A tryptophan on a β-strand, near leucine, phenylalanine and valine side chains, marked the nonpolar part of this site on the Legionella protein VirK. The binder was a nanobody, numbered here sequentially rather than by an antibody scheme. All structures and changes in binding were computed; none came from experiment.

VirK sequence: MKKILYGCILVFFSQILNAQVLPSFDKITQHLSKGNKASLLIDLTQCSIDDPNEIKIHVAKWQINPQVITFNDELISVDGSKYAHGRAPLTAAGVMQRGTILVDRQGNAQIVLAFFDIETNKKIMNNVNITCHLNEGLKFFGLK

Starting nanobody: EVQLVESGGGLVQAGGSLRLSCVASGIDLSITLMAWYRQPPGNERDWVATIFLGSTSYADSVKGRFTVSRDNAKNTLYLQMNSLEPEDTATYYCWDFDNEIWGQGTLVTVSS

Structure prediction before any mutation:
């Protein structure tokens, strides 16, 4: 009698880590109050942009991993900046983008972008104002 | 790869008009901040105009005379320059904020 020993095949399913959507102001602030991180996804096609010319945005999503989130019982503030240099031929061509996202208790979100020439510290654009709503153009994802 | 190519520069008399074009490849102009800069001979660059989404902005020296616009179907940025002055003489560059690139530039010479 031949005993066939079946070796156990350990199939390791790598569990796809699903970042949990934080569906409300209270869930976001509770998550952050535990010292946890969050990432943001903005779908501009579901937001209102301050544009009387009705520019159509076909595909624009922004994924943001903020360094600073400030919050209290009434407001969540997400702040960030991006610096961009021009490659030659212009020397010292640098632009600083500053962005703020404000979310109130009702889930209304205001996004303000400001752009500055680094050398002169002058604005190179009027502020861009974008209005979204939590879960309708702006989502927070909880990270441990 | 991302490329920006400016054209439409040339010699023009004071009071005249020119339209500059910046043809982009490898990016979608409708979702990136684009700007026009100029560099007068022997001088540093000056910001001219910016367009992002539906918003535009202009340097004080060109307000009311210059208009930035885009054609999303052609993936092309434009600078319409009217009432040109000798002080507008410069090499004009388009610039892409997200990719941090410039075009090769197009020379505009405004004669008195």
């Amino acid at each position: 009698m031949k005993k066939i020993l079946y070796g156990c095949i350990l199939v390791f399913f790598s569990q796809i880590l699903n970042a949990q959507v934080l569906p409300s102001f209270d869930k976001i602030t509770q998550h952050l109050s535990k010292g946890n991180k969050a990432s943001l996804l903005i779908d501009l096609t579901q937001c209102s942009i301050d544009d009387p010319n009705e520019i159509k945005i076909h595909v624009a999503k922004w994924q943001i991993n903020p360094q600073v989130i400030t919050f209290n019982d009434e407001l969540i503030s997400v702040d960030g900046s991006k610096y961009a240099h021009g490659r030659a031929p212009l020397t010292a061509a640098g632009v600083m983008q500053r962005g703020t996202i404000l979310v109130d208790r009702q889930g209304n979100a205001q996004i303000v972008l400001a752009f500055f020439d680094i050398e002169t510290n002058k604005k190179i654009m009027n502020n861009v104002n974008i209005t979204c709503h939590l879960n309708e153009g702006l989502k927070f994802f909880g990270l441990k | 790869e991302v490329q920006l190519v400016e054209s439409g520069g040339g010699l023009v008399q004071a009071g005249g008009s020119l339209r500059l074009s910046c043809v982009a490849s490898g990016i979608d102009l409708s979702i990136t901040l684009m700007a026009w800069y100029r560099q007068p001979p022997g001088n540093e660059r000056d910001w001219v105009a910016t367009i992002f989404l539906g918003s535009t902005s202009y340097a004080d020296s060109v307000k009311g005379r210059f208009t930035v616009s885009r054609d999303n179907a052609k993936n092309t940025l434009y600078l319409q320059m009217n009432s040109l002055e000798p002080e507008d003489t410069a090499t004009y560059y388009c610039w892409d904020f997200d990719n941090e690139i410039w075009g090769q530039g197009t020379l505009v010479t405004v004669s008195s």

In the starting model, CDR2 lay against VirK Trp62 and Met125, while CDR3 and the framework met the stretch from VirK Lys82 to Leu90. Each variant carried substitutions in the nanobody and was compared with the running best, initially this design.

## Variant 1: Phe52Ala and Ser57Arg

Both substitutions lay in CDR2, where Phe52 rested against VirK Trp62, Leu113, Phe115, Met125 and Val128, and Ser57 against Met125. The variant ranked far worse and could not be placed reliably. Losing the ring from a nonpolar patch or adding a long, charged side chain could each have been responsible.

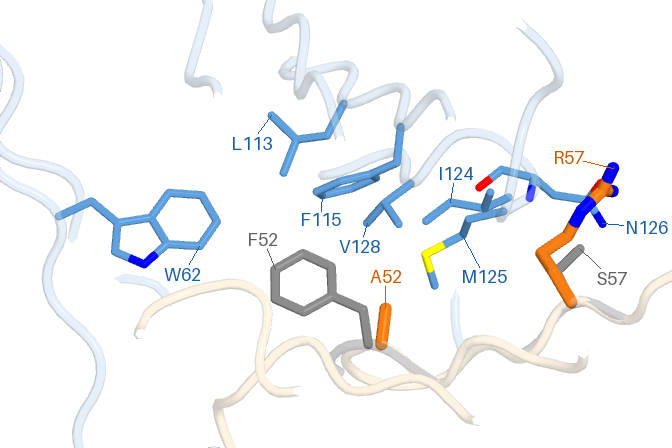
Phe52Ala and Ser57Arg laid onto the earlier pose near VirK Trp62, Phe115 and Met125, with old side chains gray, new ones orange and target residues blue. The close-ups each come from a single predicted structure, whose polar contacts are dashed; the discussion ignores those that don't recur across predictions.

## Variant 2: Gly54Asn and Phe97Glu

Gly54 in CDR2 only grazed VirK Asp51 and Ile55, whereas Phe97 in CDR3 contacted Lys82, Ala84, Val95, Gln97 and Phe115. The calculation strongly disfavored the pair and gave no dependable binding mode. Burying a carboxylate among largely nonpolar neighbors was a plausible cost, although replacing the flexible glycine may also have mattered.

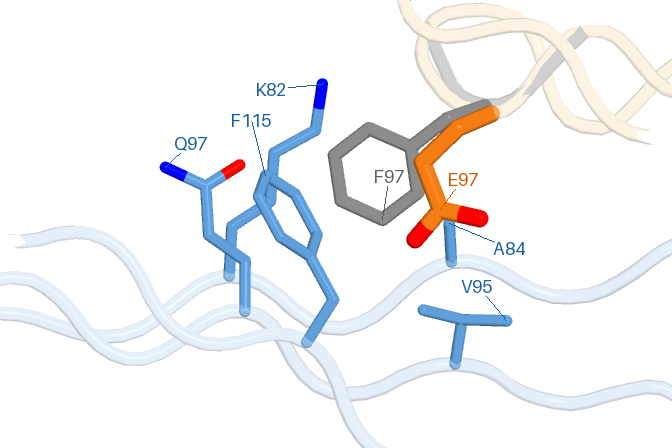
Phe97Glu laid onto the earlier pose beside VirK Lys82, Val95 and Phe115.

## Variant 3: Ser57Ile

Ser57 in CDR2 touched VirK Met125. With this substitution alone, the predicted effect was strongly negative, and the nanobody's position became uncertain. Isoleucine might seem a natural partner for methionine, but the position apparently needed serine's small size or its hydroxyl.

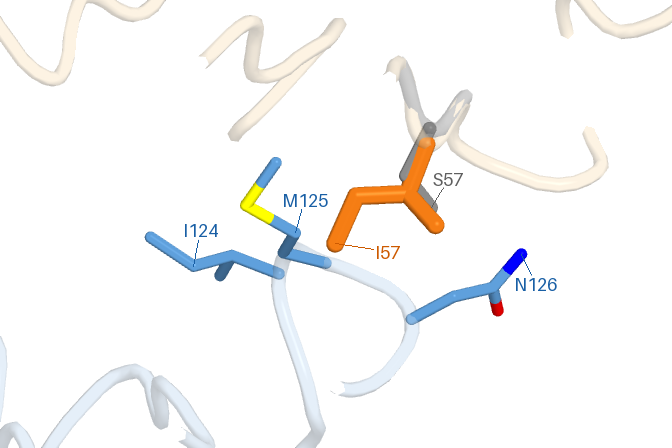
Ser57Ile laid onto the earlier pose beside VirK Ile124, Met125 and Asn126.

## Variant 4: Phe97Pro and Ile101Phe

In CDR3, Phe97 lay against VirK Val95, Phe115 and their neighbors, and Ile101 against Arg87. The variant was far inferior by the score, with no trustworthy model of the complex. Proline restricts the backbone and lacks an amide hydrogen, so it may have distorted the loop, but its effect could not be separated from that of the new ring.

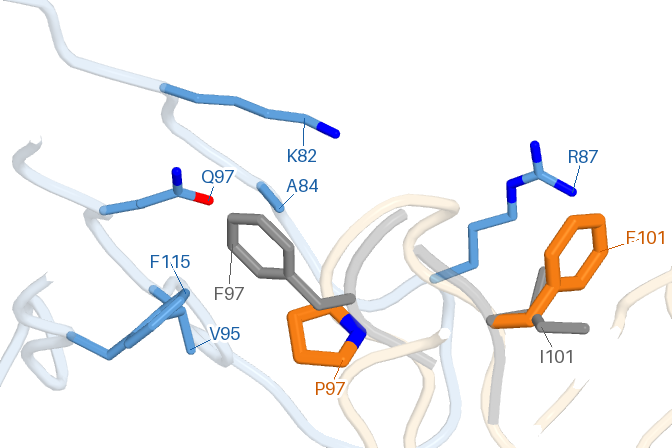
Phe97Pro and Ile101Phe laid onto the earlier pose near VirK Arg87, Val95 and Phe115.

## Variant 5: Thr50Ile and Phe52Pro

Thr50 in CDR2 touched VirK Met125 and hydrogen-bonded to the backbone of Ile124, while Phe52 covered the patch around Trp62. This combination ranked far worse and had no well-defined placement. It removed both a hydroxyl and an aromatic ring, and proline may also have strained CDR2.

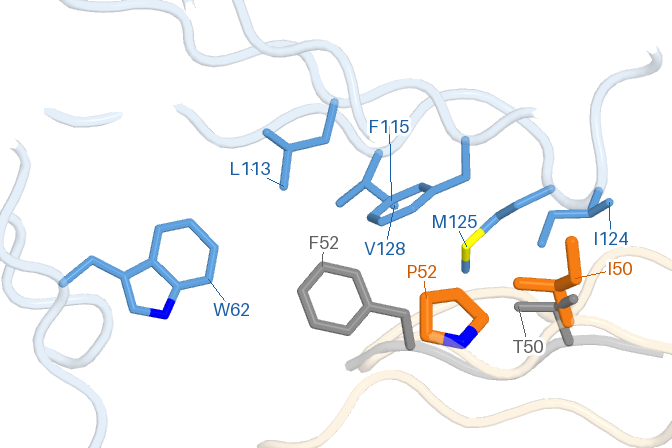
Thr50Ile and Phe52Pro laid onto the earlier pose near VirK Trp62, Ile124 and Met125.

## Variant 6: Ser30Thr and Leu53Val

Ser30 in CDR1 had no steady partner, and Leu53 in CDR2 touched VirK Ile49. The calculation favored the variant, which became the running best.

Thr30 now contacted VirK Ile57, and Val53 reached Val128 as well as Ile49. The pose shifted: framework Tyr37 and Arg45 gained hydrogen bonds with VirK Arg87, while Trp47 left VirK Ile124 and Trp102 left Gly86. Threonine's extra methyl plausibly suited its nonpolar partner, but neither substitution could be credited alone.

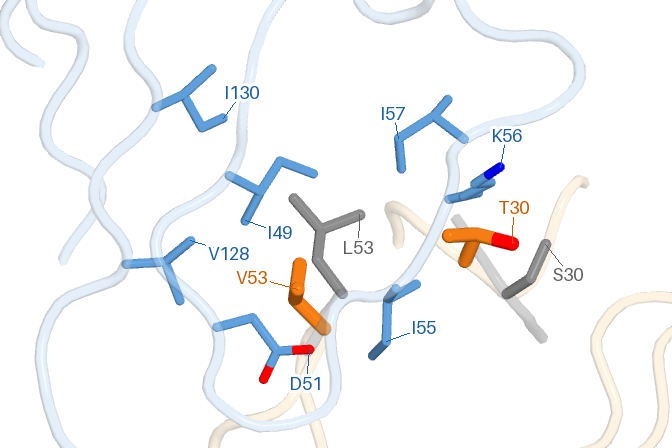
Ser30Thr and Leu53Val near VirK Ile49, Ile57 and Val128.

## Variant 7: Ser55Thr

In the new running best, Ser55 of CDR2 hydrogen-bonded to the backbone of VirK Asn126. The predicted effect of the substitution was negative. Thr55 touched VirK Met125, Asn126 and Val128 but lacked that bond, and Tyr37 and Arg45 lost their bonds with VirK Arg87. The added bulk probably disturbed a close fit.

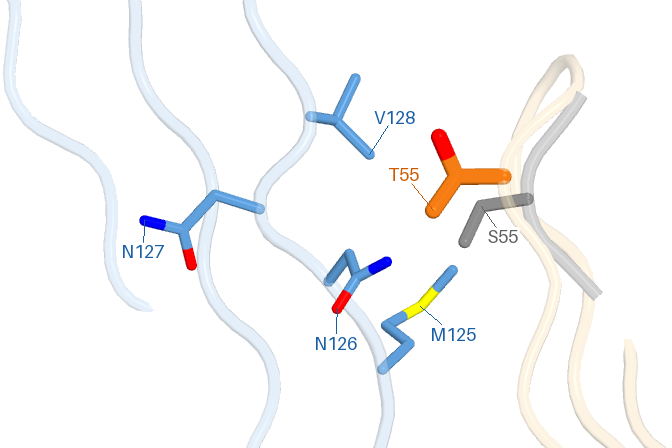
Ser55Thr beside VirK Met125, Asn126 and Val128.

## Variant 8: Asp28Arg and Ser57Asn

Asp28 in CDR1 brushed VirK Val59, and Ser57 now hydrogen-bonded to the backbone of VirK Ile124. The variant ranked far worse, leaving the arrangement of the complex unresolved. Together with Ser57Ile, this suggested little room at position 57 even for a polar replacement, though the charge reversal at 28 may have contributed.

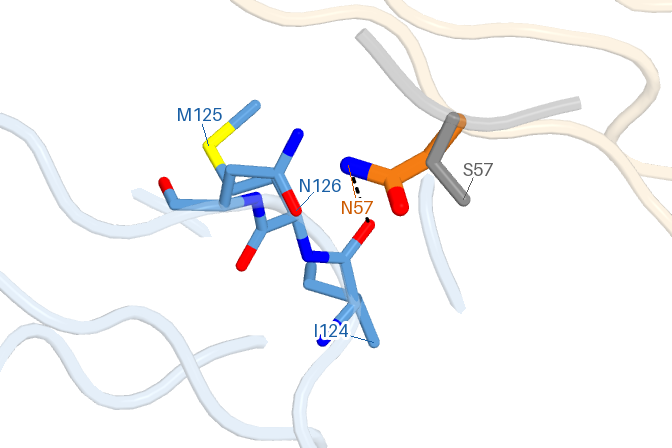
Ser57Asn beside VirK Ile124, Met125 and Asn126.

## Variant 9: Asp28Ser and Thr50Val

Asp28 lay at the edge of VirK Val59, and Thr50 touched Met125 without its original hydrogen bond. The predicted effect was about neutral, so the running best was kept.

Ser28 remained peripheral, and Val50 contacted VirK Ile124 and Met125. Elsewhere, Leu33 gained VirK Met125, while Tyr37 and Arg45 lost their bonds with Arg87. Valine closely matches threonine in shape, which suggested that the hydroxyl was dispensable in this pose.

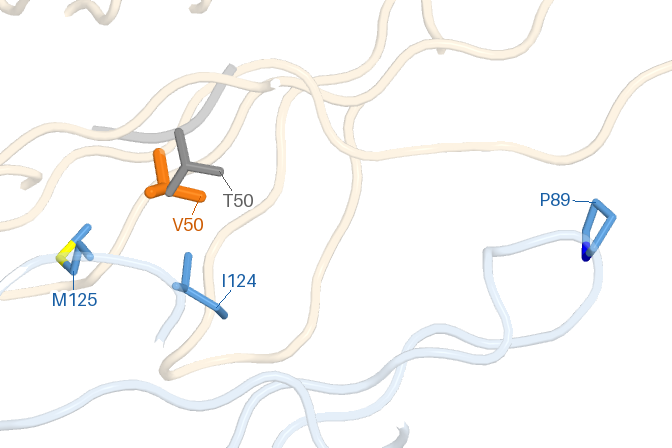
Thr50Val near VirK Pro89, Ile124 and Met125.

## Variant 10: Ile31Tyr

Ile31 in CDR1 nestled against VirK Leu44, Ala60 and Trp62. The tyrosine variant was strongly disfavored, and no reliable pose emerged. A long, rigid ring with a polar tip was probably too much for a nonpolar space that accommodated isoleucine.

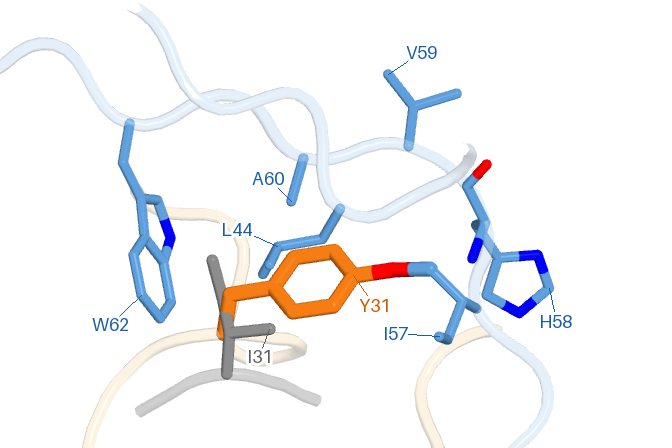
Ile31Tyr near VirK Leu44, Ala60 and Trp62.

## Variant 11: Phe97Met

Phe97 in CDR3 contacted VirK Lys82, Ala84, Val95, Gln97 and Phe115. The variant proved superior by the score and became the running best.

Met97 lay against VirK Leu90 instead and formed a backbone-to-backbone hydrogen bond with His85. Leu33 gained VirK Val95 and Trp47 gained Leu90. Against these gains, Phe52 lost VirK Met125 and Val128, and Arg45 lost its bond with Arg87 while lying close to that like charge. A flexible, nonpolar side chain may have let CDR3 settle against the target backbone.

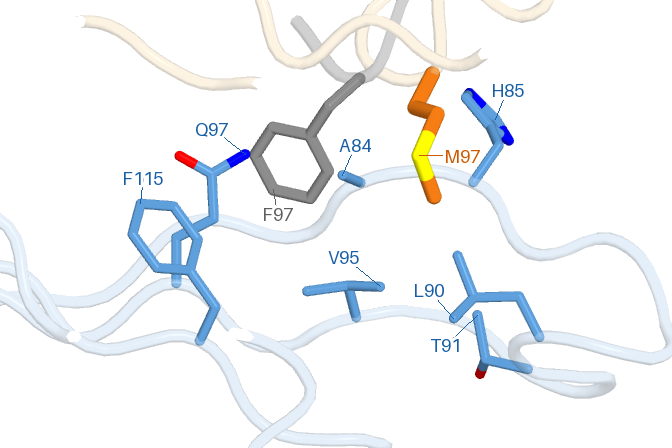
Phe97Met among VirK His85, Leu90, Val95 and Phe115.

## Variant 12: Leu33Phe

Leu33 in CDR1 rested on VirK Val95. With phenylalanine there, the design ranked far worse. The ring contacted VirK Phe115, Ile124 and Met125 instead, while Trp47 lost VirK Leu90 and Ser57 lost Met125. Although some contacts formed elsewhere, the larger side chain seemed to unsettle its neighbors' fit.

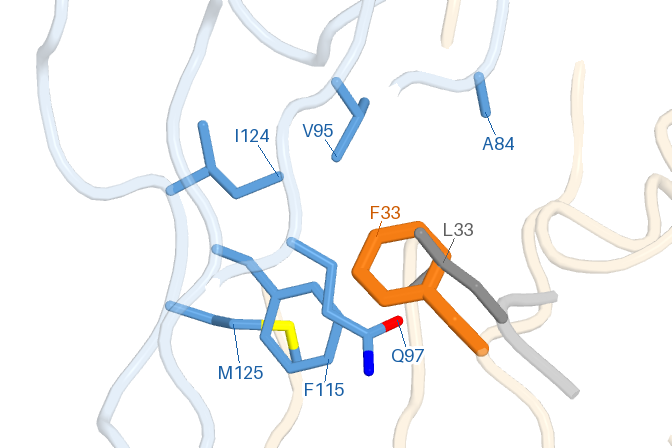
Leu33Phe near VirK Val95, Phe115, Ile124 and Met125.

## Variant 13: Asp28Asn and Val53Leu

Asp28 skimmed VirK Val59 and Ala60, and Val53 touched Ile49 and Val128. The predicted effect was positive, and both substitutions were carried into the running best.

Asn28 hydrogen-bonded to the backbone of VirK Val59, while the restored Leu53 kept only Val128. Unlike aspartate's carboxylate, an amide can donate a hydrogen bond. This offered a likely explanation, though the substitutions were not tested separately.

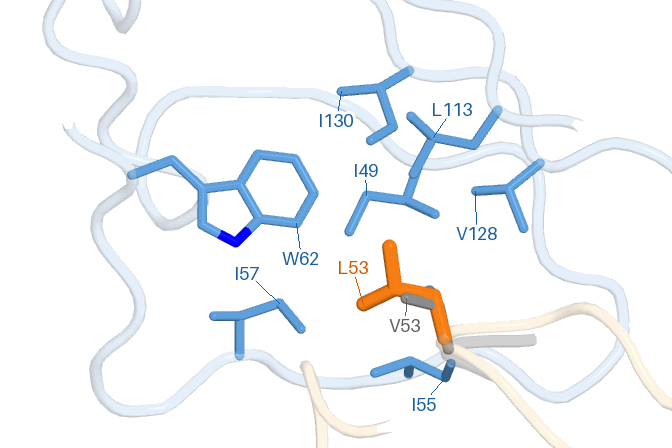
Val53Leu near VirK Ile49, Ile55 and Val128.

## Variant 14: Thr50Asp

Thr50 in CDR2 still lay against VirK Met125. The calculation strongly disfavored aspartate and could not settle on a binding mode. Since valine had been tolerated, the likely problem was a charge pressed against a nonpolar surface.

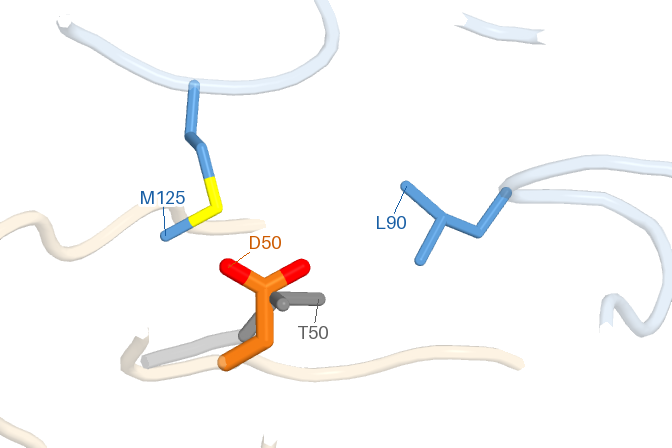
Thr50Asp laid onto the earlier pose near VirK Leu90 and Met125.

## Variant 15: Ser55Asn and Thr56Lys

In CDR2, Ser55 bonded to the backbone of VirK Asn126, and Thr56 lightly touched Met125. The variant was far inferior by the score.

Asn55 kept the bond and added contacts with VirK Met125 and Val128, while Lys56 only grazed VirK Asn53 and Met125. However, the pose shifted, separating Leu33 from VirK Val95 and Tyr37 from Arg87. As with Ser55Thr, extra bulk may have displaced the nanobody, though lysine could have shared the blame.

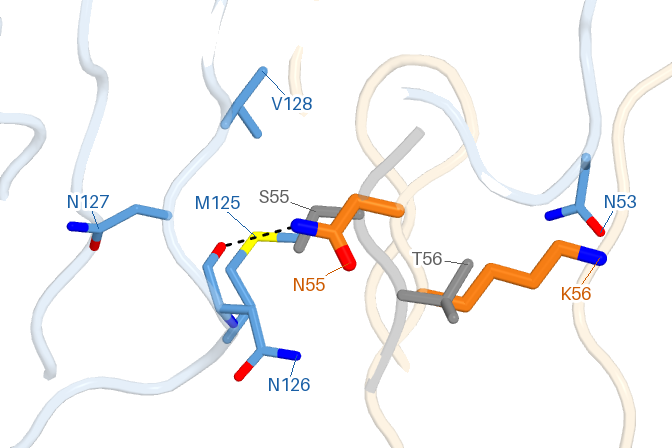
Ser55Asn and Thr56Lys near VirK Asn53, Met125 and Asn126.

## Variant 16: Phe52Leu

Phe52 in CDR2 sat against VirK Trp62, Leu113 and Phe115. The leucine variant ranked far worse, with no credible placement. This single substitution suggested that nonpolar character was not enough: the patch seemed to need a broad aromatic ring, consistent with the alanine and proline variants.

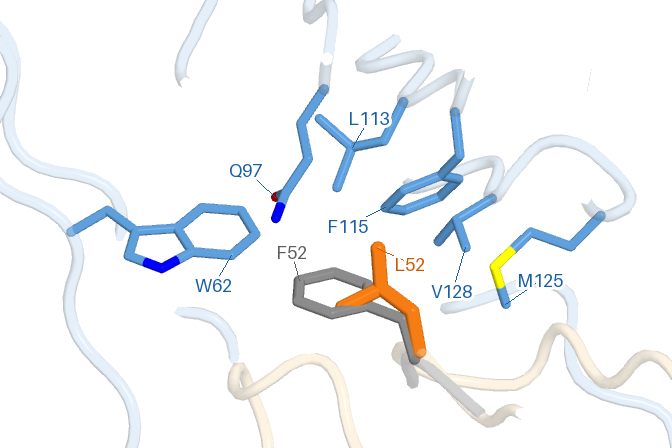
Phe52Leu laid onto the earlier pose beside VirK Trp62, Leu113 and Phe115.

## What the predictions favored

The overall best was variant 13, which ranked far better than the start and had a confidently predicted interface. It carried Asp28Asn, Ser30Thr and Phe97Met, with position 53 back at leucine.

Final nanobody: EVQLVESGGGLVQAGGSLRLSCVASGINLTITLMAWYRQPPGNERDWVATIFLGSTSYADSVKGRFTVSRDNAKNTLYLQMNSLEPEDTATYYCWDMDNEIWGQGTLVTVSS

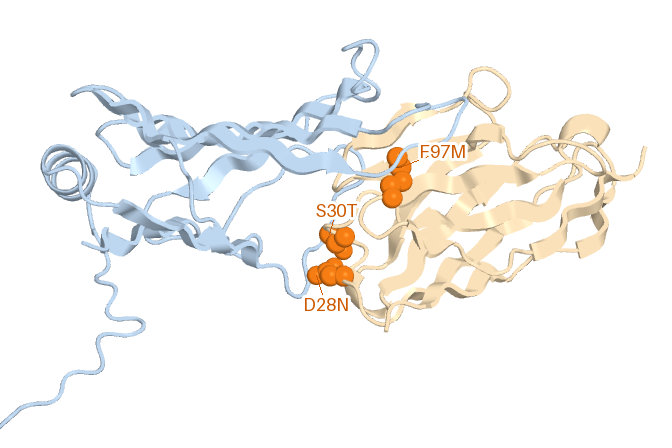
The whole final complex, with VirK pale blue, the nanobody pale orange and side chains that differ from the start as orange spheres.

The predictions favored a nonpolar core of Phe52 against VirK Trp62, Leu113 and Phe115, flanked by aliphatic Ile31 and Leu33, with leucine or valine at 53 beside VirK Val128. Position 50 suited a compact, uncharged side chain against VirK Met125. Small serines at 55 and 57 bonded to the backbone of VirK Asn126 and Ile124, and the best design placed Asn28 and Thr30 by VirK Val59 and Ile57.

In CDR3, flexible Met97 was favored beside VirK His85 and Leu90. Asp98 formed a salt bridge with VirK Lys82, Glu100 bonded to His85, and Tyr37, Trp47, Trp95 and Trp102 lined the loop around Arg87, although none of these positions was varied.

The calculations argued against losing the ring at 52, adding rings at 31 or 33, enlarging either serine, or putting a negative charge at 50. On evidence from paired substitutions only, they also disfavored glutamate or proline at 97.